The site on this pyridoxamine 5'-phosphate oxidase family protein from Micrococcaceae poses a mixed chemical problem. A helix displays a proline and a tryptophan among charged side chains, while the strand and loops beside it expose polar backbone. A binder has to cover the hydrophobic part and still offer partners to the polar groups it shields from water.

Target sequence: MTTGAEIPRTTTLSPEECWELFRRGSIGRLAVWANEQPEIFPINYRIDGGDFIFRTGHGSKLAAALGQRVALEADGVDKEGVIAWSVVVKGPAYRLDRTPEVLNSVGRLLVPWEAGKKDHFVRIVPESISGRRFRIAAPLAWGGRLDDAMRAGLE

Starting minibinder, 65 residues: SLREKLKALAKKYPNDRKKLKKEVRELLKGYENVQVIVFRHENDIYLLVTVGEKRYFIKVKKEKQ

Modelled complex:
Amino acid sequence: MTTGAEIPRTTTLSPEECWELFRRGSIGRLAVWANEQPEIFPINYRIDGGDFIFRTGHGSKLAAALGQRVALEADGVDKEGVIAWSVVVKGPAYRLDRTPEVLNSVGRLLVPWEAGKKDHFVRIVPESISGRRFRIAAPLAWGGRLDDAMRAGLE
Amino acid sequence: SLREKLKALAKKYPNDRKKLKKEVRELLKGYENVQVIVFRHENDIYLLVTVGEKRYFIKVKKEKQ
Repeated sequence: MTTGAEIPRTTTLSPEECWELFRRGSIGRLAVWANEQPEIFPINYRIDGGDFIFRTGHGSKLAAALGQRVALEADGVDKEGVIAWSVVVKGPAYRLDRTPEVLNSVGRLLVPWEAGKKDHFVRIVPESISGRRFRIAAPLAWGGRLDDAMRAGLE
Repeated sequence: SLREKLKALAKKYPNDRKKLKKEVRELLKGYENVQVIVFRHENDIYLLVTVGEKRYFIKVKKEKQ
């Protein structure tokens, strides 16, 4: 007896898919170790030449945790709200000087995520990338089998 | 081709990300907008090279553990 075709609960994204999903997005959650605990910060990032660039306020907890390995996660859902994906990049994070090269490369990120007079620009150098695609709530599981009922009526 | 040269470097330096990155940058000396990333995905190491608007993904075979 064969089971019906079902989307696996979780599948691994290829490295190309992981990078493409990051390139299409701009909002993520940055995880750092600070004050002897994990901390998560929403960030608005851009990819510049393979590195992740974002802006944070001066004096933030994130700024104090620079020079350590961090994790940045981004996620989304397909148009039908059935399949979700999540991608994670990990690597060291460094503060950038405010040089013309940096300011030019982060122009799209100049809209403040957090108000501050002396914002820091941060670069994450990727050391690993991973991603998953997984099923969330499915409309068919919610209320019954609409497809079967419609086929029966048309025959 | 550039892809074949990148594959050769990846095969030559599979366990030394720093050396691989250095050699790839040396190969691409004179090109503009070059970025070289060596990263892990699952149990494999990849070399991602960007030259201008082109991107190359090259698998760098990872030794066991």

All structures and effects here are computed, with each outcome decided by a model rather than an experiment. Each variant is made from, and compared with, the best design so far, called the baseline. Residues belong to the binder unless marked as the target's.

## Variant 1: position 41

His41→Leu has a strongly negative predicted effect. From the binder's first strand, histidine hydrogen-bonds to the backbone of target Leu13 and rests against target Ser14, Pro15 and Ile129. Leucine cannot make that bond, which may be why the variant has no reliable placement on the target. His41 stays.

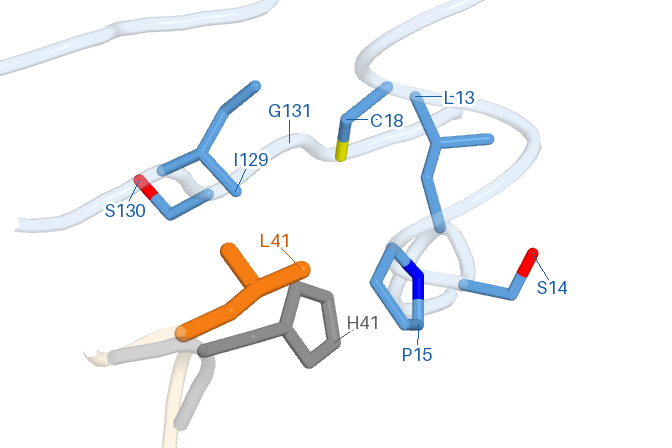
His41→Leu overlaid on the baseline pose, with the old side chain gray, the new one orange and target residues, including Leu13, Pro15 and Ile129, blue. The close-ups each come from a single predicted structure, whose polar contacts are dashed; the description keeps to bonds found in a majority of the models.

## Variant 2: position 46

Tyr46→Phe leaves computed binding about where it was. Either ring, projecting from the second strand, lies against target Pro15, so the hydroxyl appears to add little to a mainly nonpolar contact. The baseline keeps tyrosine.

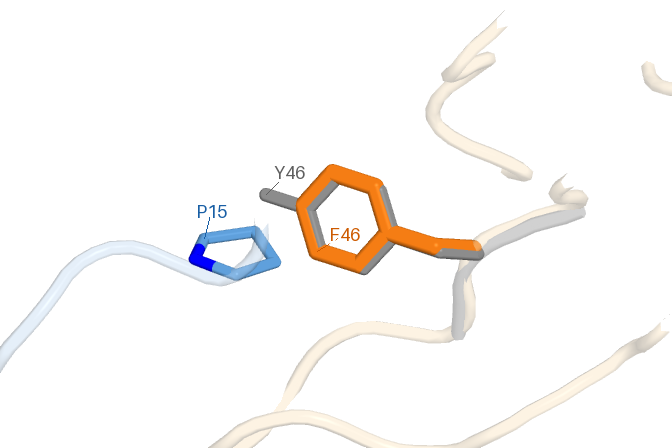
Tyr46→Phe beside target Pro15.

## Variant 3: position 35

With Gln35→Phe, expected affinity is essentially unchanged. Both side chains reach from the first strand to target Gly49. A loop glycine offers little hydrophobic surface, so a large ring probably has little to gain, and the swap is not adopted.

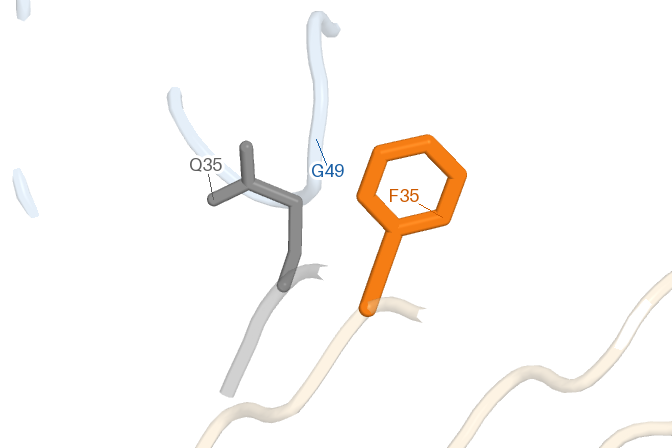
Gln35→Phe next to target Gly49.

## Variant 4: position 57

The Phe57→Asn variant is predicted to bind far more weakly. Phenylalanine, on the third strand, covers target Glu16 and Trp19, whereas asparagine leaves the binding arrangement uncertain. An amide may be costly to strip of water next to the tryptophan ring. The baseline is unchanged.

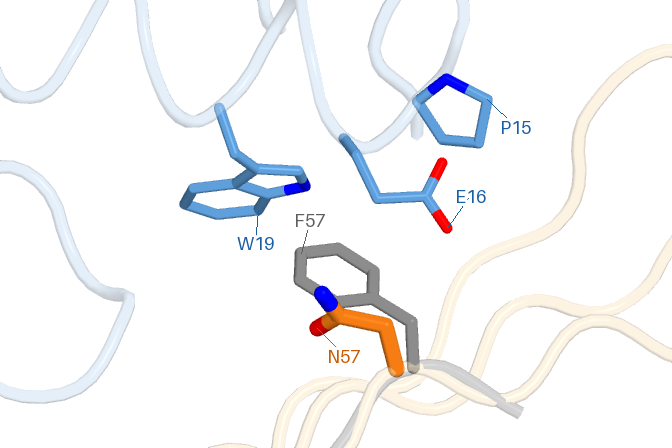
Phe57→Asn superimposed on the baseline pose, with target Pro15, Glu16 and Trp19.

## Variant 5: position 57

Phe57→Gly is expected to enhance affinity. Glycine gives up the ring's packing and only grazes target Glu16, but polar contacts appear elsewhere: Lys21 forms a salt bridge with target Asp51, Arg25 hydrogen-bonds to the backbone of target Gly49, and Gln35 hydrogen-bonds to target Trp19. Meanwhile Phe39, His41 and Arg55 lose their packing against target Trp19, Ile129 and Arg23, respectively.

Removing the side chain may let the binder settle differently without burying a polar group, as asparagine might. This variant becomes the baseline.

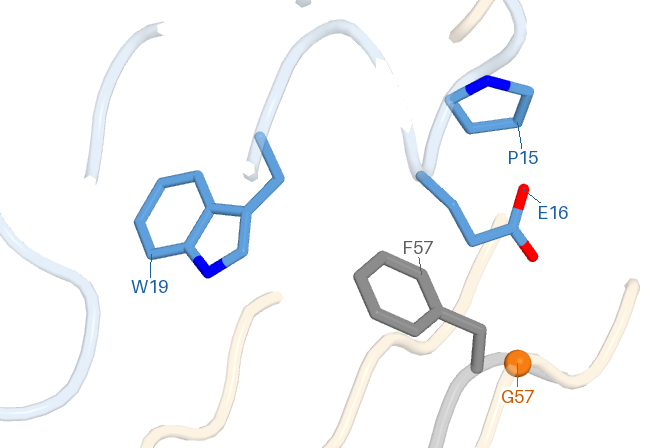
Phe57→Gly facing target Pro15, Glu16 and Trp19.

## Variant 6: positions 25, 38 and 48

Combining Arg25→Val, Val38→Met and Leu48→Arg sends computed binding sharply down. Val25, in the second helix, loses the bond to target Gly49, while Met38 only brushes target Pro126, as valine does. On the second strand, Leu48 contacts target Glu16 and Trp19; arginine keeps the tryptophan contact but brings positive charge near target Arg23.

Polar contacts from Arg17, Lys21 and Gln35 also disappear, although the packing lost by Phe39, His41 and Arg55 returns. Repulsion and lost bonds are plausible causes, but no single swap can be blamed. None is kept.

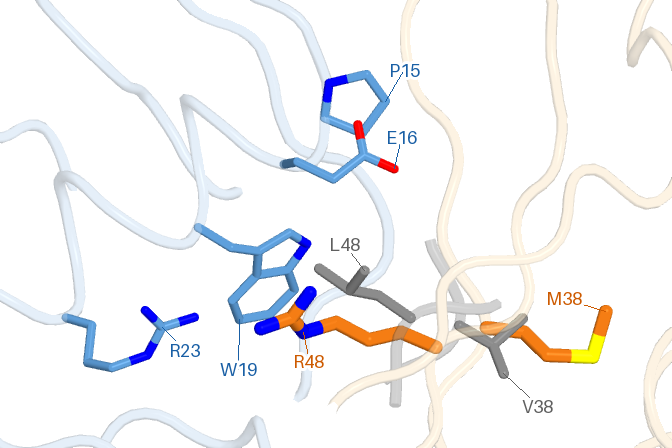
Leu48→Arg and Val38→Met, with target Glu16, Trp19 and Arg23.

## Variant 7: position 35

Gln35→Asp is expected to reduce affinity greatly. In this baseline, glutamine hydrogen-bonds to target Trp19 and touches target Gly49. The shorter, charged aspartate may be unable to reproduce that arrangement in this sequence context, though there is no dependable pose to inspect. Gln35 remains.

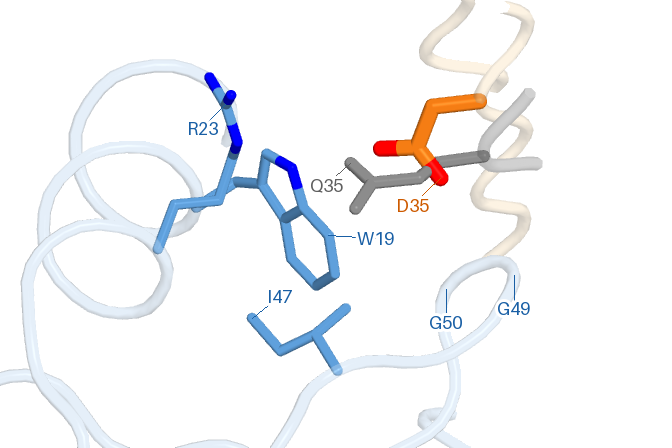
Gln35→Asp near target Trp19, Gly49 and Gly50.

## Variant 8: positions 17, 37 and 40

The predicted effect of Arg17→Asn, Ile37→Glu and Arg40→Trp together is strongly negative. In the baseline, Arg17 reaches from the second helix to the backbone of target Glu127, Ile37 meets target Trp19 and Gly50, and the Arg40 backbone pairs with target Glu127 and Ile129.

The variant cannot be placed with confidence and is dropped. Shorter reach at 17, charge in a nonpolar contact at 37 or bulk at 40 could each contribute.

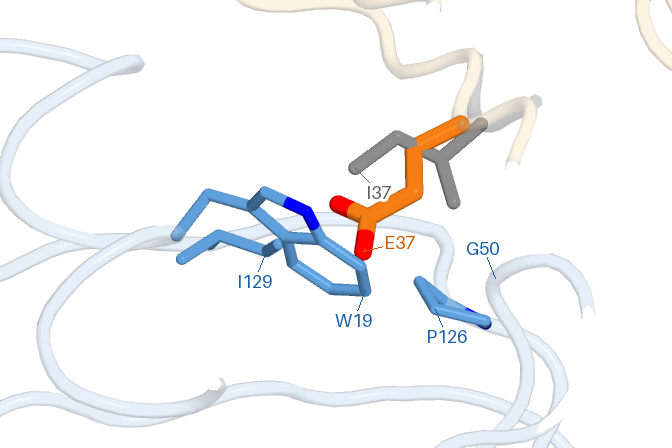
Ile37→Glu laid onto the baseline pose, among target Trp19, Gly50, Pro126 and Ile129.

## Variant 9: positions 21, 25 and 39

With Lys21→Arg, Arg25→Leu and Phe39→Tyr, the design is predicted to bind much more weakly. Arginine could in principle preserve the salt bridge to target Asp51, but leucine cannot replace the side-chain bond to target Gly49. Tyrosine adds a hydroxyl where Phe39 nestles against target Pro15, Ser128 and Ile129. No trustworthy pose emerges, the causes cannot be separated, and the baseline stands.

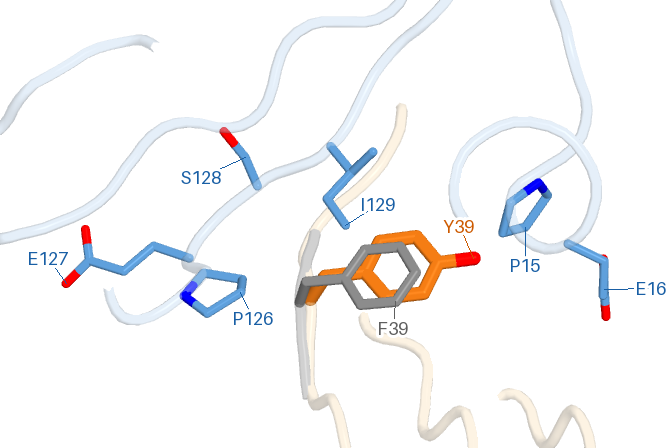
Phe39→Tyr overlaid on the baseline pose, near target Pro15, Ser128 and Ile129.

## Variant 10: position 48

Computed binding goes down with Leu48→Ala. Leucine reaches target Glu16 and Trp19, while alanine makes no consistent contact. Lys21, Arg25 and Gln35 also lose their polar links, and renewed packing by Phe39 and His41 apparently does not compensate. Leucine's nonpolar reach seems useful, and it stays.

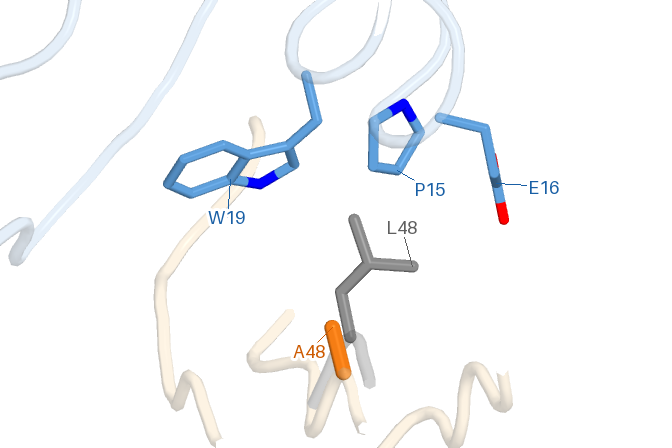
Leu48→Ala opposite target Pro15, Glu16 and Trp19.

## Variant 11: position 40

For Arg40→His, the predicted effect is large and negative. Arg40 lies against target Ser128 and pairs with target Glu127 and Ile129 through its backbone. Histidine has the same backbone groups, so these contacts do not explain why the variant's placement becomes unreliable. Arginine is retained.

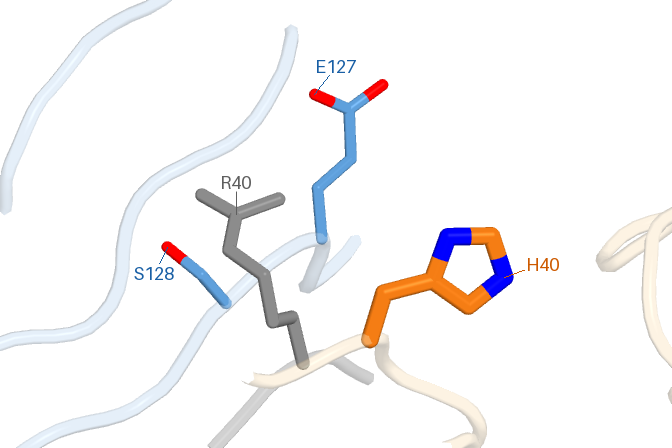
Arg40→His superimposed on the baseline pose, beside target Glu127 and Ser128.

## Variant 12: position 41

His41→Asn makes computed binding fall steeply. Histidine bonds to the backbone of target Leu13 and contacts target Ser14 and Pro15; with asparagine, no convincing complex forms. Since neither leucine nor asparagine substitutes, the site may need both the ring's shape and its bonding geometry. The swap is discarded.

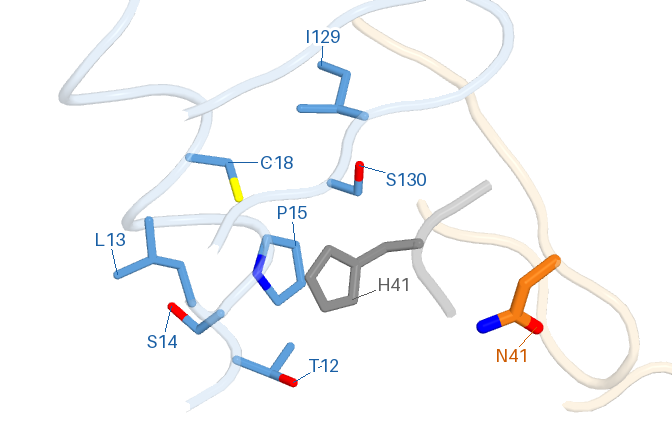
His41→Asn laid onto the baseline pose, with target Leu13, Ser14 and Pro15.

## Variant 13: position 55

The predicted effect of Arg55→Phe is roughly neutral. This third-strand arginine forms a salt bridge with target Glu20 but also sits near the like-charged target Arg23. Phenylalanine removes both interactions and leans on target Glu16, while Gln35 loses its bond to target Trp19. Gains and losses may cancel, and Arg55 stays.

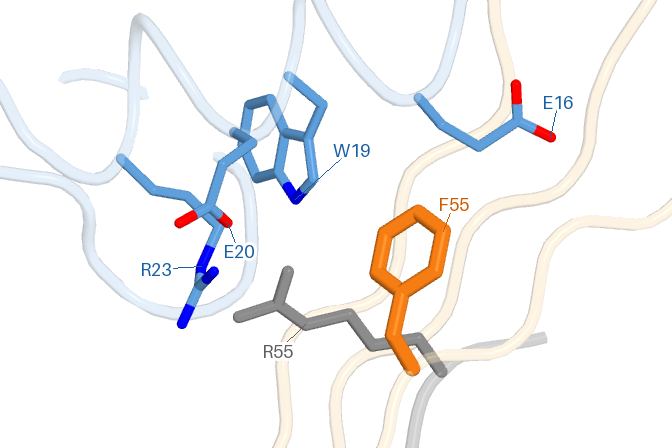
Arg55→Phe with target Glu16, Trp19, Glu20 and Arg23.

## Variant 14: position 38

Val38→Arg is expected to reduce affinity severely. Both residues only skim target Pro126, so direct contact does not account for it. Arg17, Lys21 and Arg25 all lose their polar links to the target, even as Phe39, His41 and Arg55 regain packing. Valine may help position the binder's second helix against its own sheet, and it is kept.

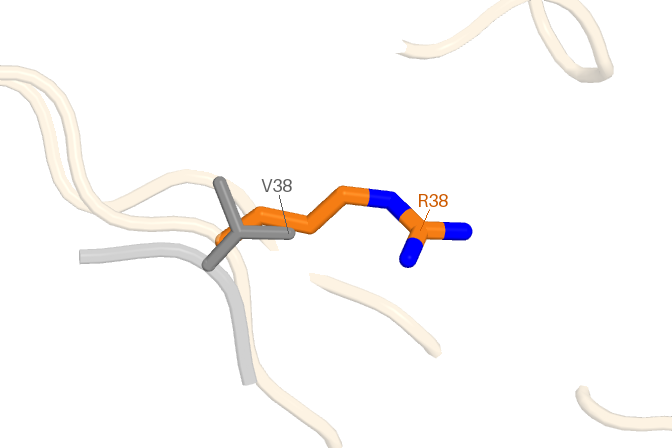
Val38→Arg, with no target residue close enough to be drawn.

## Variant 15: position 37

With Ile37→Ala, the design is predicted to bind more tightly. Alanine still meets target Trp19 but no longer touches target Gly50. Farther along the strand, Phe39 gains contact with target Pro126 and Glu127, while the salt bridge from Lys21 to target Asp51 is lost. The smaller side chain may let the strand seat more snugly. Ala37 joins Gly57 in the baseline.

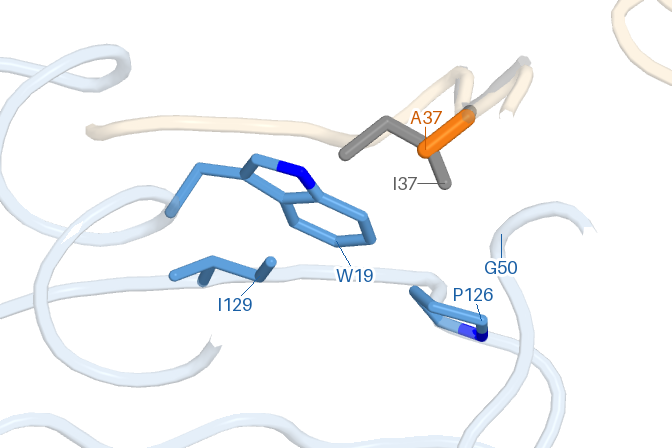
Ile37→Ala among target Trp19, Gly50, Pro126 and Ile129.

## Variant 16: position 40

Computed binding holds steady with Arg40→Lys. Lysine preserves the backbone bonds to target Glu127 and Ile129 and the contact with target Ser128. Set against the histidine result, this suggests that a long, flexible, positive side chain suits the position. The baseline does not change.

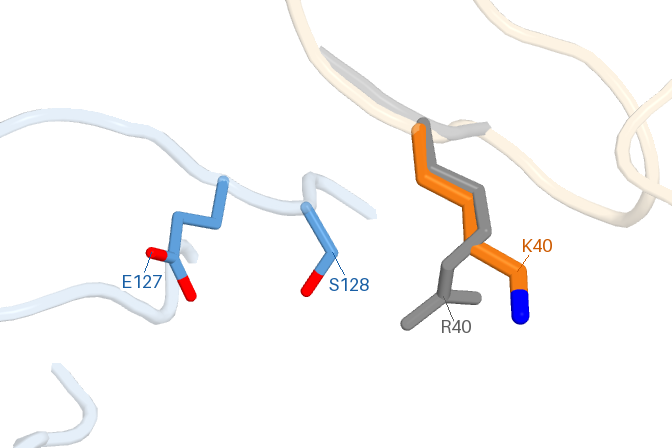
Arg40→Lys alongside target Glu127 and Ser128.

## Variant 17: position 41

Much weaker binding is predicted for His41→Ile. Isoleucine offers neither a hydrogen bond to target Leu13 nor a flat ring against target Ser14 and Pro15, and the variant finds no well-defined pose. Histidine again appears specifically suited, and remains.

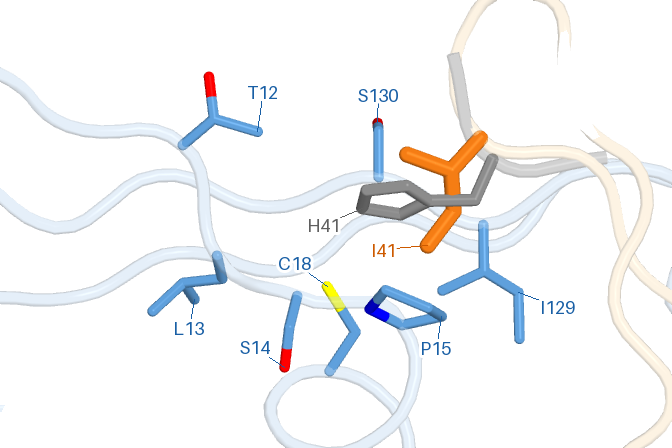
His41→Ile overlaid on the baseline pose, near target Leu13, Ser14 and Pro15.

## Variant 18: positions 17, 37 and 39

Together, Arg17→Lys, Ala37→Met and Phe39→Arg drive computed binding far down. Lysine alters the group bonding to target Glu127, methionine restores bulk beside target Trp19, and arginine puts charge where Phe39 covers target Pro15 and the stretch from Pro126 to Ile129. Any of these could contribute, and the modelled complex is too uncertain to show new contacts. None is carried forward.

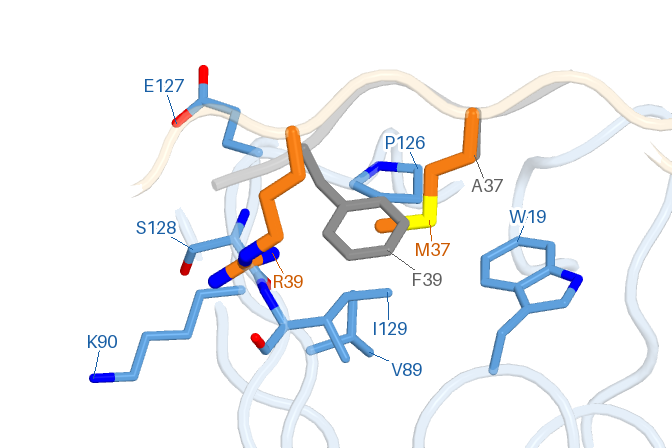
Phe39→Arg and Ala37→Met laid onto the baseline pose, with target Trp19 and Pro126 through Ile129.

## Variant 19: positions 35, 40 and 57

The combination of Gln35→Asp, Arg40→Lys and Gly57→Phe has a positive predicted effect. Where glutamine simply rests against target Ile47 and Gly49, aspartate hydrogen-bonds to the backbone of target Gly49 and Gly50, whose amide groups are natural partners for a carboxylate. Lys40 maintains the strand pairing. The restored Phe57 covers target Pro15, Glu16 and Trp19; Phe39 regains target Trp19, and Leu48 loses target Glu16.

On earlier baselines, Asp35 alone sharply lowers computed binding and glycine outperforms Phe57, so context evidently matters. Perhaps Ala37 permits a seating that suits both, but no variant isolates the cause. All three swaps are kept.

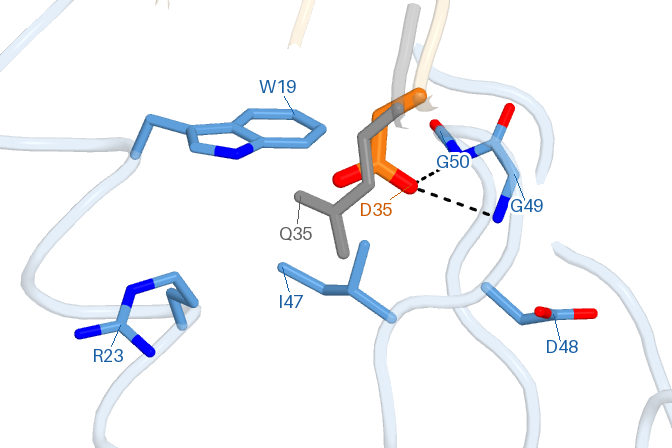
Gln35→Asp with target Trp19, Ile47, Gly49 and Gly50.

## The resulting design

Variant 19 is the best overall, with a confidently modelled interface and much tighter predicted binding than the start. Because position 57 returns to phenylalanine, its net changes are Gln35→Asp, Ile37→Ala and Arg40→Lys.

Final sequence: SLREKLKALAKKYPNDRKKLKKEVRELLKGYENVDVAVFKHENDIYLLVTVGEKRYFIKVKKEKQ

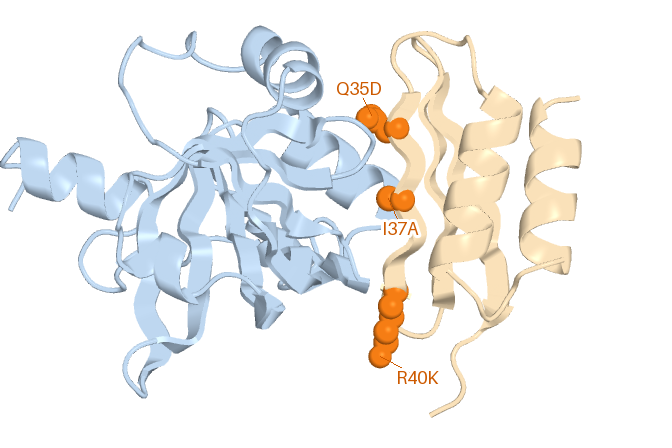
The whole final complex, with the target pale blue, the binder pale orange and side chains that differ from the start as orange spheres.

## What this target wants

The predictions favor a binder strand secured to target backbone at both ends. At one end, Asp35 bonds to target Gly49 and Gly50, with Arg25 and the Val36 backbone also engaging target Gly49. Aspartate is favored only in the design that also has Ala37, Lys40 and Phe57. At the other end, arginine or lysine at 40 pairs through its backbone with target Glu127 and Ile129, Arg17 adds a bond to target Glu127, and His41 bonds to target Leu13.

Between these anchors, the models prefer nonpolar cover for target Pro15 and Trp19: a small alanine at 37, phenylalanine at 39, an aromatic ring at 46 and leucine at 48. Position 57 takes phenylalanine or glycine depending on the rest of the sequence, and 55 tolerates arginine or phenylalanine.

Single swaps argue against replacing His41, shortening Leu48, or placing arginine at 38, histidine at 40 or asparagine at 57. Charge at 37, 39 or 48 also looks unfavorable in the predictions, although that evidence comes only from combined swaps.